# Reading a minibinder interface, one substitution at a time

The surface this binder covers is mostly loops, bordered by short stretches of helix and a tryptophan on a strand. It belongs to a thiamine phosphate synthase/TenI domain-containing protein from Campylobacterota.

Target sequence: MRLYALLDEASLQRHGWSIERFVRRAMDLNAEIVQYRNKNGTASFIESRLKTITKLFGGKVIVNDHPELSDICDGVHLGQDDVMRYGTTIDGAVESLRNIVGHERWIGLSTHNRQEIETANRLDIDYVGLGACRATSTKSDANPLGCKKLSKLASLSKHPVAAIGGVKLDDVIEHVTWIVVGSGLYDD

Starting minibinder, 63 residues: VKDESRHRSPRVRALVRDVMAEKARAYMREHGGTIEDALAVLAEKFDLSREEVEDARQALEAS

Computed backbone of the complex, before any changes:
Amino acid sequence: MRLYALLDEASLQRHGWSIERFVRRAMDLNAEIVQYRNKNGTASFIESRLKTITKLFGGKVIVNDHPELSDICDGVHLGQDDVMRYGTTIDGAVESLRNIVGHERWIGLSTHNRQEIETANRLDIDYVGLGACRATSTKSDANPLGCKKLSKLASLSKHPVAAIGGVKLDDVIEHVTWIVVGSGLYDD
Amino acid sequence: VKDESRHRSPRVRALVRDVMAEKARAYMREHGGTIEDALAVLAEKFDLSREEVEDARQALEAS
């Protein structure tokens, strides 16, 4: 499976890894994409991290939630709630995001069900995230799709699909373009 | 065509092309038929433009 590495700042700190170590691990695994995610960082800190990642990583660099920073990397990824900050409808929000990001950079959108996939098919975006494959250990009430249902939903997507949520490096999921792995990269 | 190019970069077109080519291969593995049979089904299901169908056809024929 093609690898999409998720570099979460909190996870990086928790494992005591340098950003350079994580990016090296992703490259050793032939990752095509690195997403940088920092929900609590300042724009200035996130910008500095993106510049470091882009210097080291030859593939695509995507920032989570910060379309204003997409011009120093290869694109932006947003969730359903975050995207709605850019418009009153999802169609309008994506149109506004495309105007900010331009046509040379990627927009990714998180999806979780058939309705969100089918809505995304009409949007001017480059790919969708689709999850979760598995439940996390921290939330017993979470209702993951399961990898089989995730594959079936992925078959309905016009856009490339990045499978996320408890995905393992050894997973093979039909109809999915990338597997997204974050915490699993720290086990080298 | 002009409106498509405004809202879709060459990279987005290439990504959709590759997704549709893979879906067409999956369709033919499951149902049999020709490349044209698979593309006709996909064009209706995904509301593909003539350009998107041609992109996918070329990808399938090159492989």

The binder's first helix runs from target W106 to the stretch spanning S155 to P160, which its second and third helices also reach. Each design below makes one substitution in the parent, the best design so far. All structures and binding outcomes here are computed, and none has been measured.

## D47V

Does D47V weaken the predicted interaction?

Result: No, it is essentially unaffected. Aspartate and valine in this binder loop both only graze target K158, so the negative charge seems to add little. The parent stays.

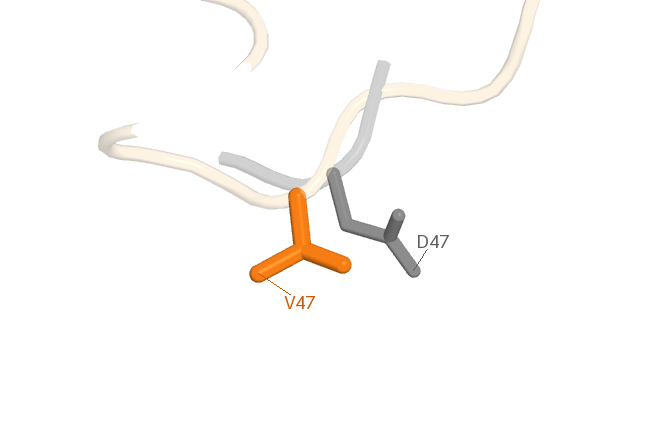
D47V, with the old side chain gray and the new one orange; target residues, blue in close-ups, are too distant to appear here. In every panel, a dashed line is a polar contact in that particular model; a bond that most other predictions lack is treated as absent in the text.

## K23E

Does K23E do anything to predicted binding?

Result: Yes, it weakens it greatly. K23, on the binder's first helix, hydrogen-bonds to the backbone of target S155 and S157. With glutamate, the model finds no reliable pose. A carboxylate cannot donate hydrogen bonds to backbone carbonyls, which may contribute. Lysine stays.

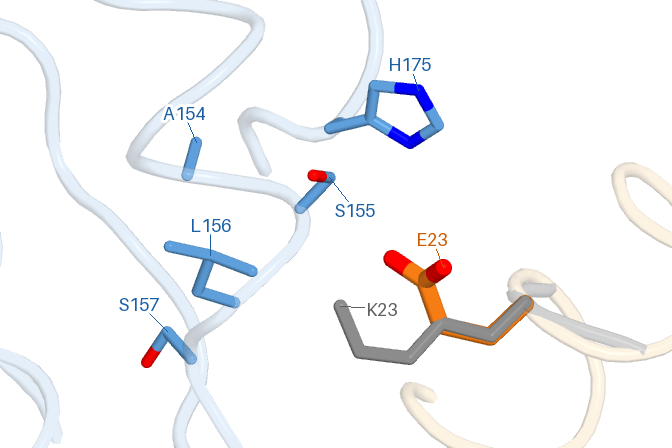
K23E, overlaid on the parent's pose beside target S155, S157 and H175.

## L48W

Would the binder be expected to bind better or worse after L48W?

Result: Much worse. L48 sits in a binder loop, just brushing target K158, and the tryptophan variant has no convincing placement. So slight a contact explains little, though the loop may lack room for a large ring. Leucine is kept.

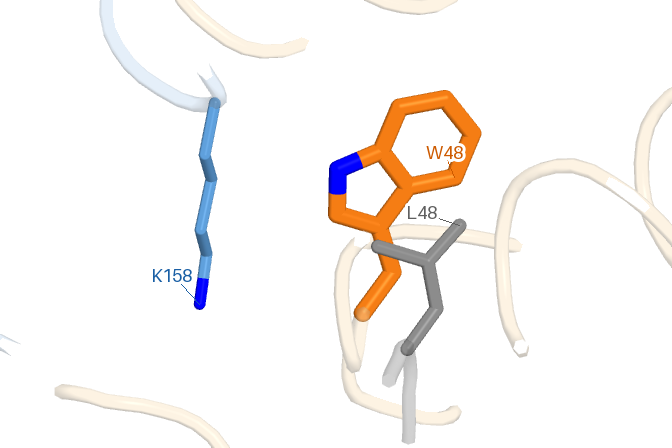
L48W near target K158.

## K23Q

Does K23Q give better predicted affinity than the parent has?

Result: No, far poorer. Lysine's hydrogen bonds to the backbone of target S155 and S157 again give way to an uncertain pose. Glutamine is neutral and can donate hydrogen bonds, so negative charge alone is unlikely to explain K23E. The parent is unchanged.

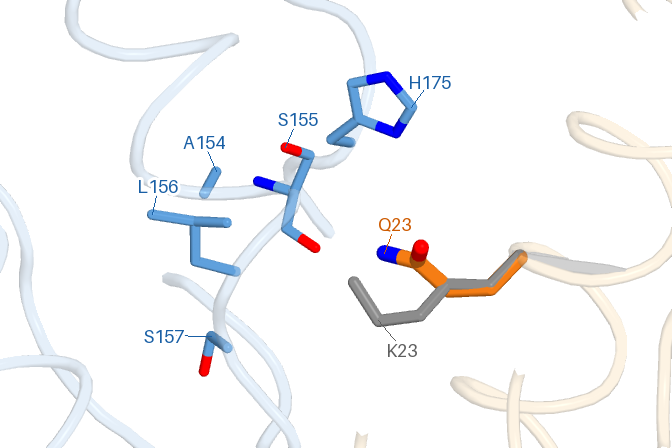
K23Q, overlaid on the parent's pose beside target S155, S157 and H175.

## V19E

Does V19E hurt predicted binding?

Result: No, it is essentially neutral. V19, on the binder's first helix, rests against target P160, while glutamate touches both H159 and P160. Its methylene groups may stand in for valine's nonpolar surface. With no clear gain, valine stays.

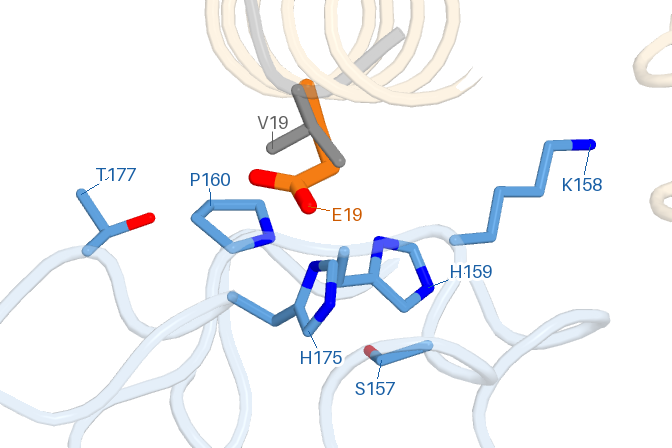
V19E beside target K158, H159 and P160.

## A26F

In the model, does A26F tighten or loosen the complex?

Result: It tightens it. Alanine, farther along the binder's first helix, hardly reaches target H175. Phenylalanine lies against both E174 and H175, probably helping by covering surface that a methyl group leaves open.

Elsewhere, binder R11 gains hydrogen bonds to the backbone of target H103 and R105, and trades one like-charged target neighbor, K60, for another, R98. This design becomes the parent.

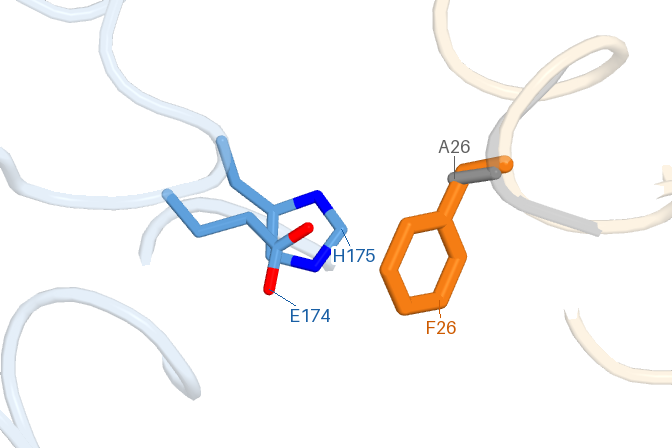
A26F beside target E174 and H175.

## K23H

Does K23H weaken the modelled interaction?

Result: No, the interaction tightens. Histidine keeps the hydrogen bond to the backbone of target S157 and replaces the one to S155 with packing. A compact ring that both packs and hydrogen-bonds may suit this spot better than flexible lysine, glutamine or glutamate, although the last two were tested without F26 in the binder. K23H is carried forward with A26F.

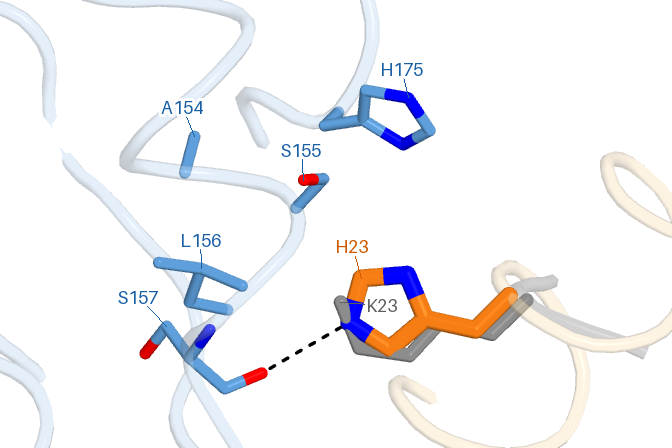
K23H beside target S155, S157 and H175.

## F46T

Does F46T change predicted binding at all?

Result: Yes, it weakens it sharply. F46, on the binder's second helix, lies across target L156, S157 and K158. With threonine, no dependable pose emerges, plausibly because a small polar side chain cannot replace that broad contact. Phenylalanine stays.

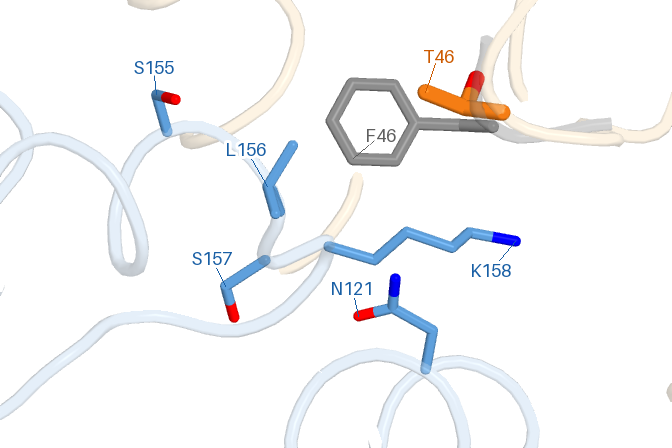
F46T, overlaid on the parent's pose beside target L156, S157 and K158.

## L15R

Should we expect better or worse binding after L15R?

Result: Far worse, the model suggests. In the parent, L15 on the first helix sits against target D126 and P160. Arginine touches target W106 and P160 and forms a salt bridge with D126.

Among other changes, however, binder R11 loses its hydrogen bonds to the backbone of target H103 and E104, while gaining a salt bridge to E104. A second arginine one helical turn away may displace R11, costing more than the new salt bridges repay. Leucine is retained.

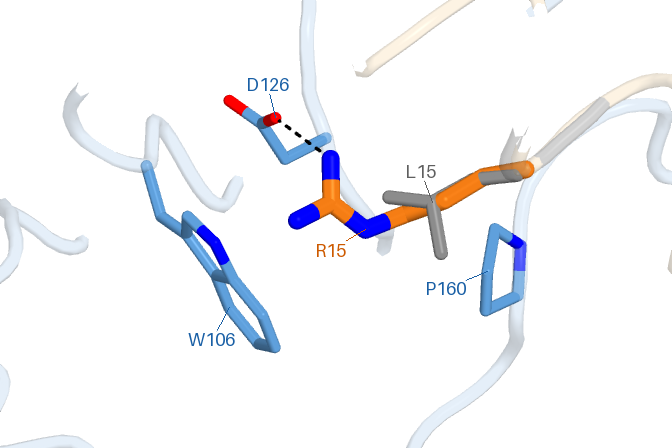
L15R beside target W106, D126 and P160.

## V12Y

Does V12Y improve on the parent's predicted affinity?

Result: No, it is poorer. V12, early in the binder's first helix, nestles against target I125 and D126. Tyrosine keeps the D126 contact and hydrogen-bonds to target H159, but loses I125. Binder L15 also picks up target W178, while binder S9 stops packing against target H103. The new contacts apparently fail to make up for valine's fit, and the parent stands.

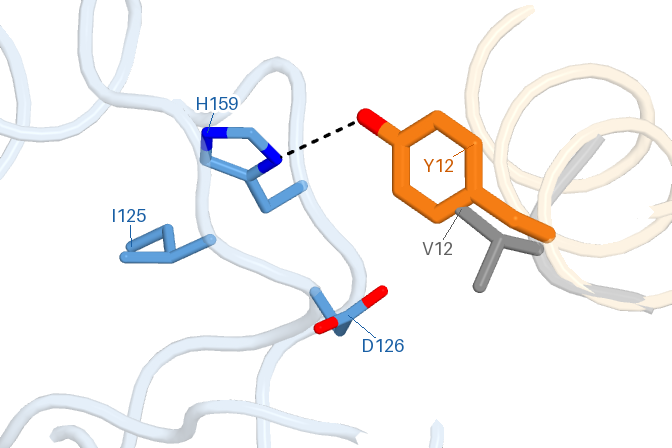
V12Y beside target I125, D126 and H159, with the parent overlaid on the new pose.

## V12L

Is V12L expected to hurt binding?

Result: Yes, predicted binding suffers badly. Valine's packing against target I125 and D126 gives way to a pose too uncertain to interpret. Leucine is also hydrophobic, so shape may be what matters, though the contacts do not explain why it fares worse than the larger tyrosine. Valine stays.

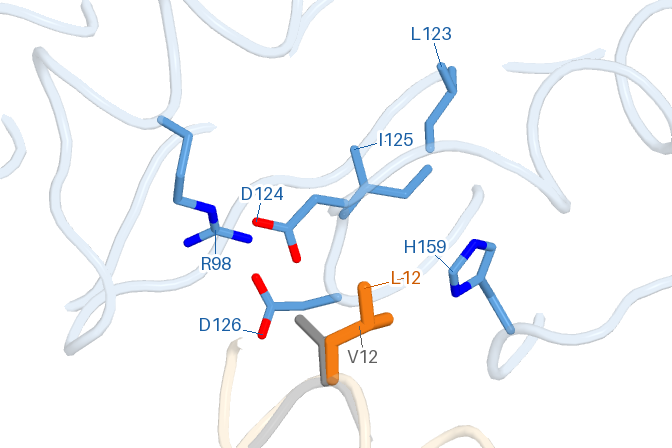
V12L, overlaid on the parent's pose beside target I125, D126 and H159.

## L48Y

Does L48Y tighten or loosen the computed complex?

Result: It loosens it considerably. Tyrosine packs against target K158, which leucine only skims, but the binder shifts. Its L15 gains target W178, while its S9 loses packing against target H103 and its R11 loses a hydrogen bond to that residue's backbone. Together with L48W, this suggests that the loop accommodates aromatic bulk poorly. Leucine remains.

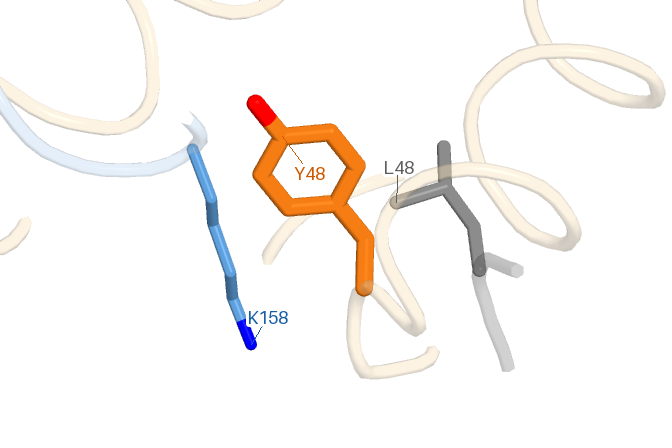
L48Y beside target K158.

## V19W

Does V19W weaken the predicted interaction?

Result: Yes, severely. In the current parent, V19 contacts target K158, H159 and P160. With tryptophan, the model cannot settle on a placement. The indole is probably too bulky for a site that accepted glutamate in an earlier parent. The substitution is dropped.

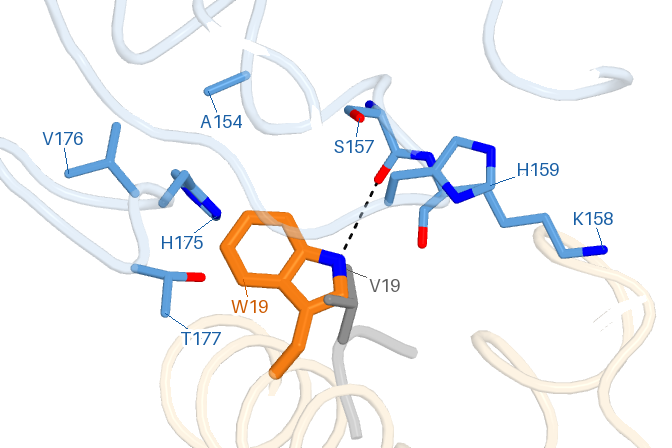
V19W beside target S157, K158, H159 and H175.

## R6P

Does R6P do anything to modelled binding?

Result: Yes, it strengthens it. Neither arginine nor proline makes a lasting target contact from this loop ahead of the binder's first helix. Nearby, though, binder S9 gains hydrogen bonds to target H103 and D124. Proline restricts backbone motion and may hold the loop in a shape that presents S9 well. R6P joins the parent.

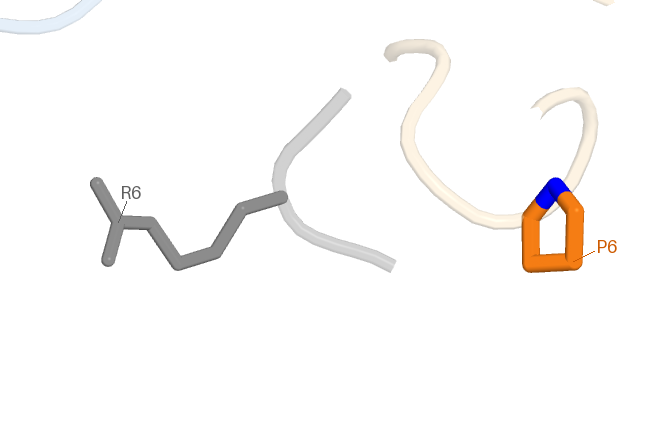
R6P, with the parent overlaid on the new pose and no target residue near enough to draw.

## R8Y

Would predicted binding be better or worse after R8Y?

Result: Much worse. R8, in the same binder loop, hydrogen-bonds to the backbone of target N121 despite lying near the target's like-charged K158. Tyrosine instead bonds to target R2, with the binder in a different pose. Arginine may therefore help set the binder's orientation, and it is kept.

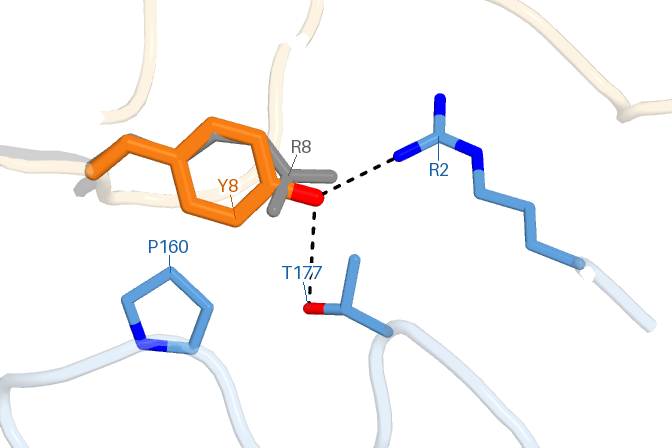
R8Y beside target R2, P160 and T177, with the parent overlaid on the new pose.

## V19A

Does V19A give better computed affinity than the parent has?

Result: No, far poorer. Where valine packs against target K158, H159 and P160, alanine makes only glancing contact with K158 and P160. Binder S9 also loses its hydrogen bonds to target H103 and D124, suggesting that too little bulk here unsettles distant contacts. Valine stays.

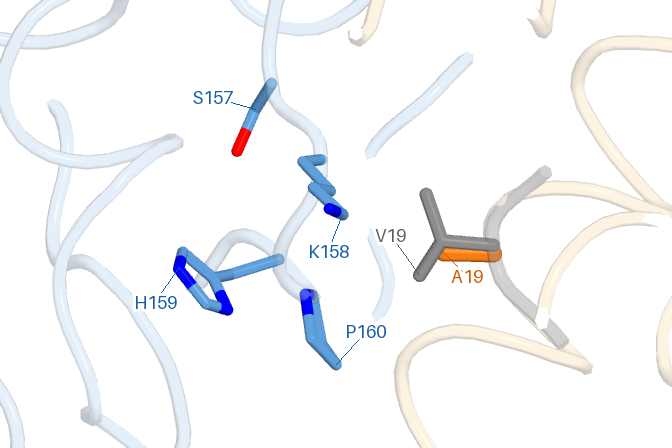
V19A beside target S157, K158, H159 and P160.

## What this target wants from a binder

The best design combines R6P, K23H and A26F, and is predicted to bind far better than the starting design.

Its sequence: VKDESPHRSPRVRALVRDVMAEHARFYMREHGGTIEDALAVLAEKFDLSREEVEDARQALEAS

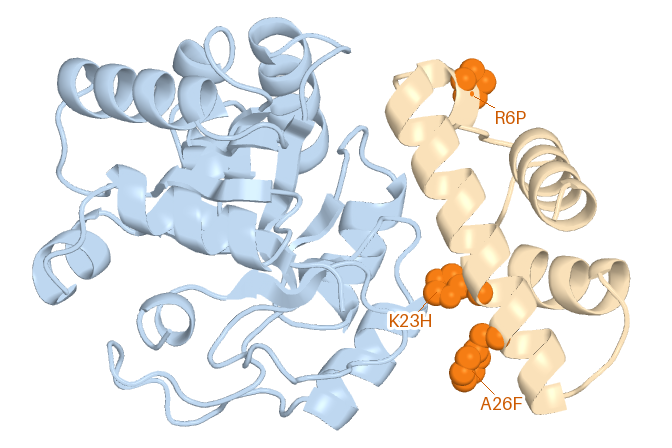
The whole final complex, with the target pale blue, the binder pale orange and the side chains changed by R6P, K23H and A26F as orange spheres.

The predictions favor closely fitted packing along the binder's first helix: valine at 12 against target I125 and D126, leucine at 15 against D126 and P160, and a medium-sized side chain at 19 against K158 through P160. Rings are favored where they meet the target's surface, with binder H23 at target S155 and S157, F26 at target E174 and H175, and F46 across target L156 through K158.

At the polar end of the interface, the model favors preserving the hydrogen bonds from binder R8, S9 and R11, many of them to the target's backbone, with proline at 6 possibly steadying the loop. Binder V16, M20 and E52 also contact target K158, but their importance is untested.

The predictions argue against glutamate or glutamine at binder position 23, leucine or tyrosine at 12, very small or very large residues at 19, and large aromatics at 48, as well as R8Y, L15R and F46T. A new salt bridge or hydrogen bond is best judged alongside the contacts lost when it forms.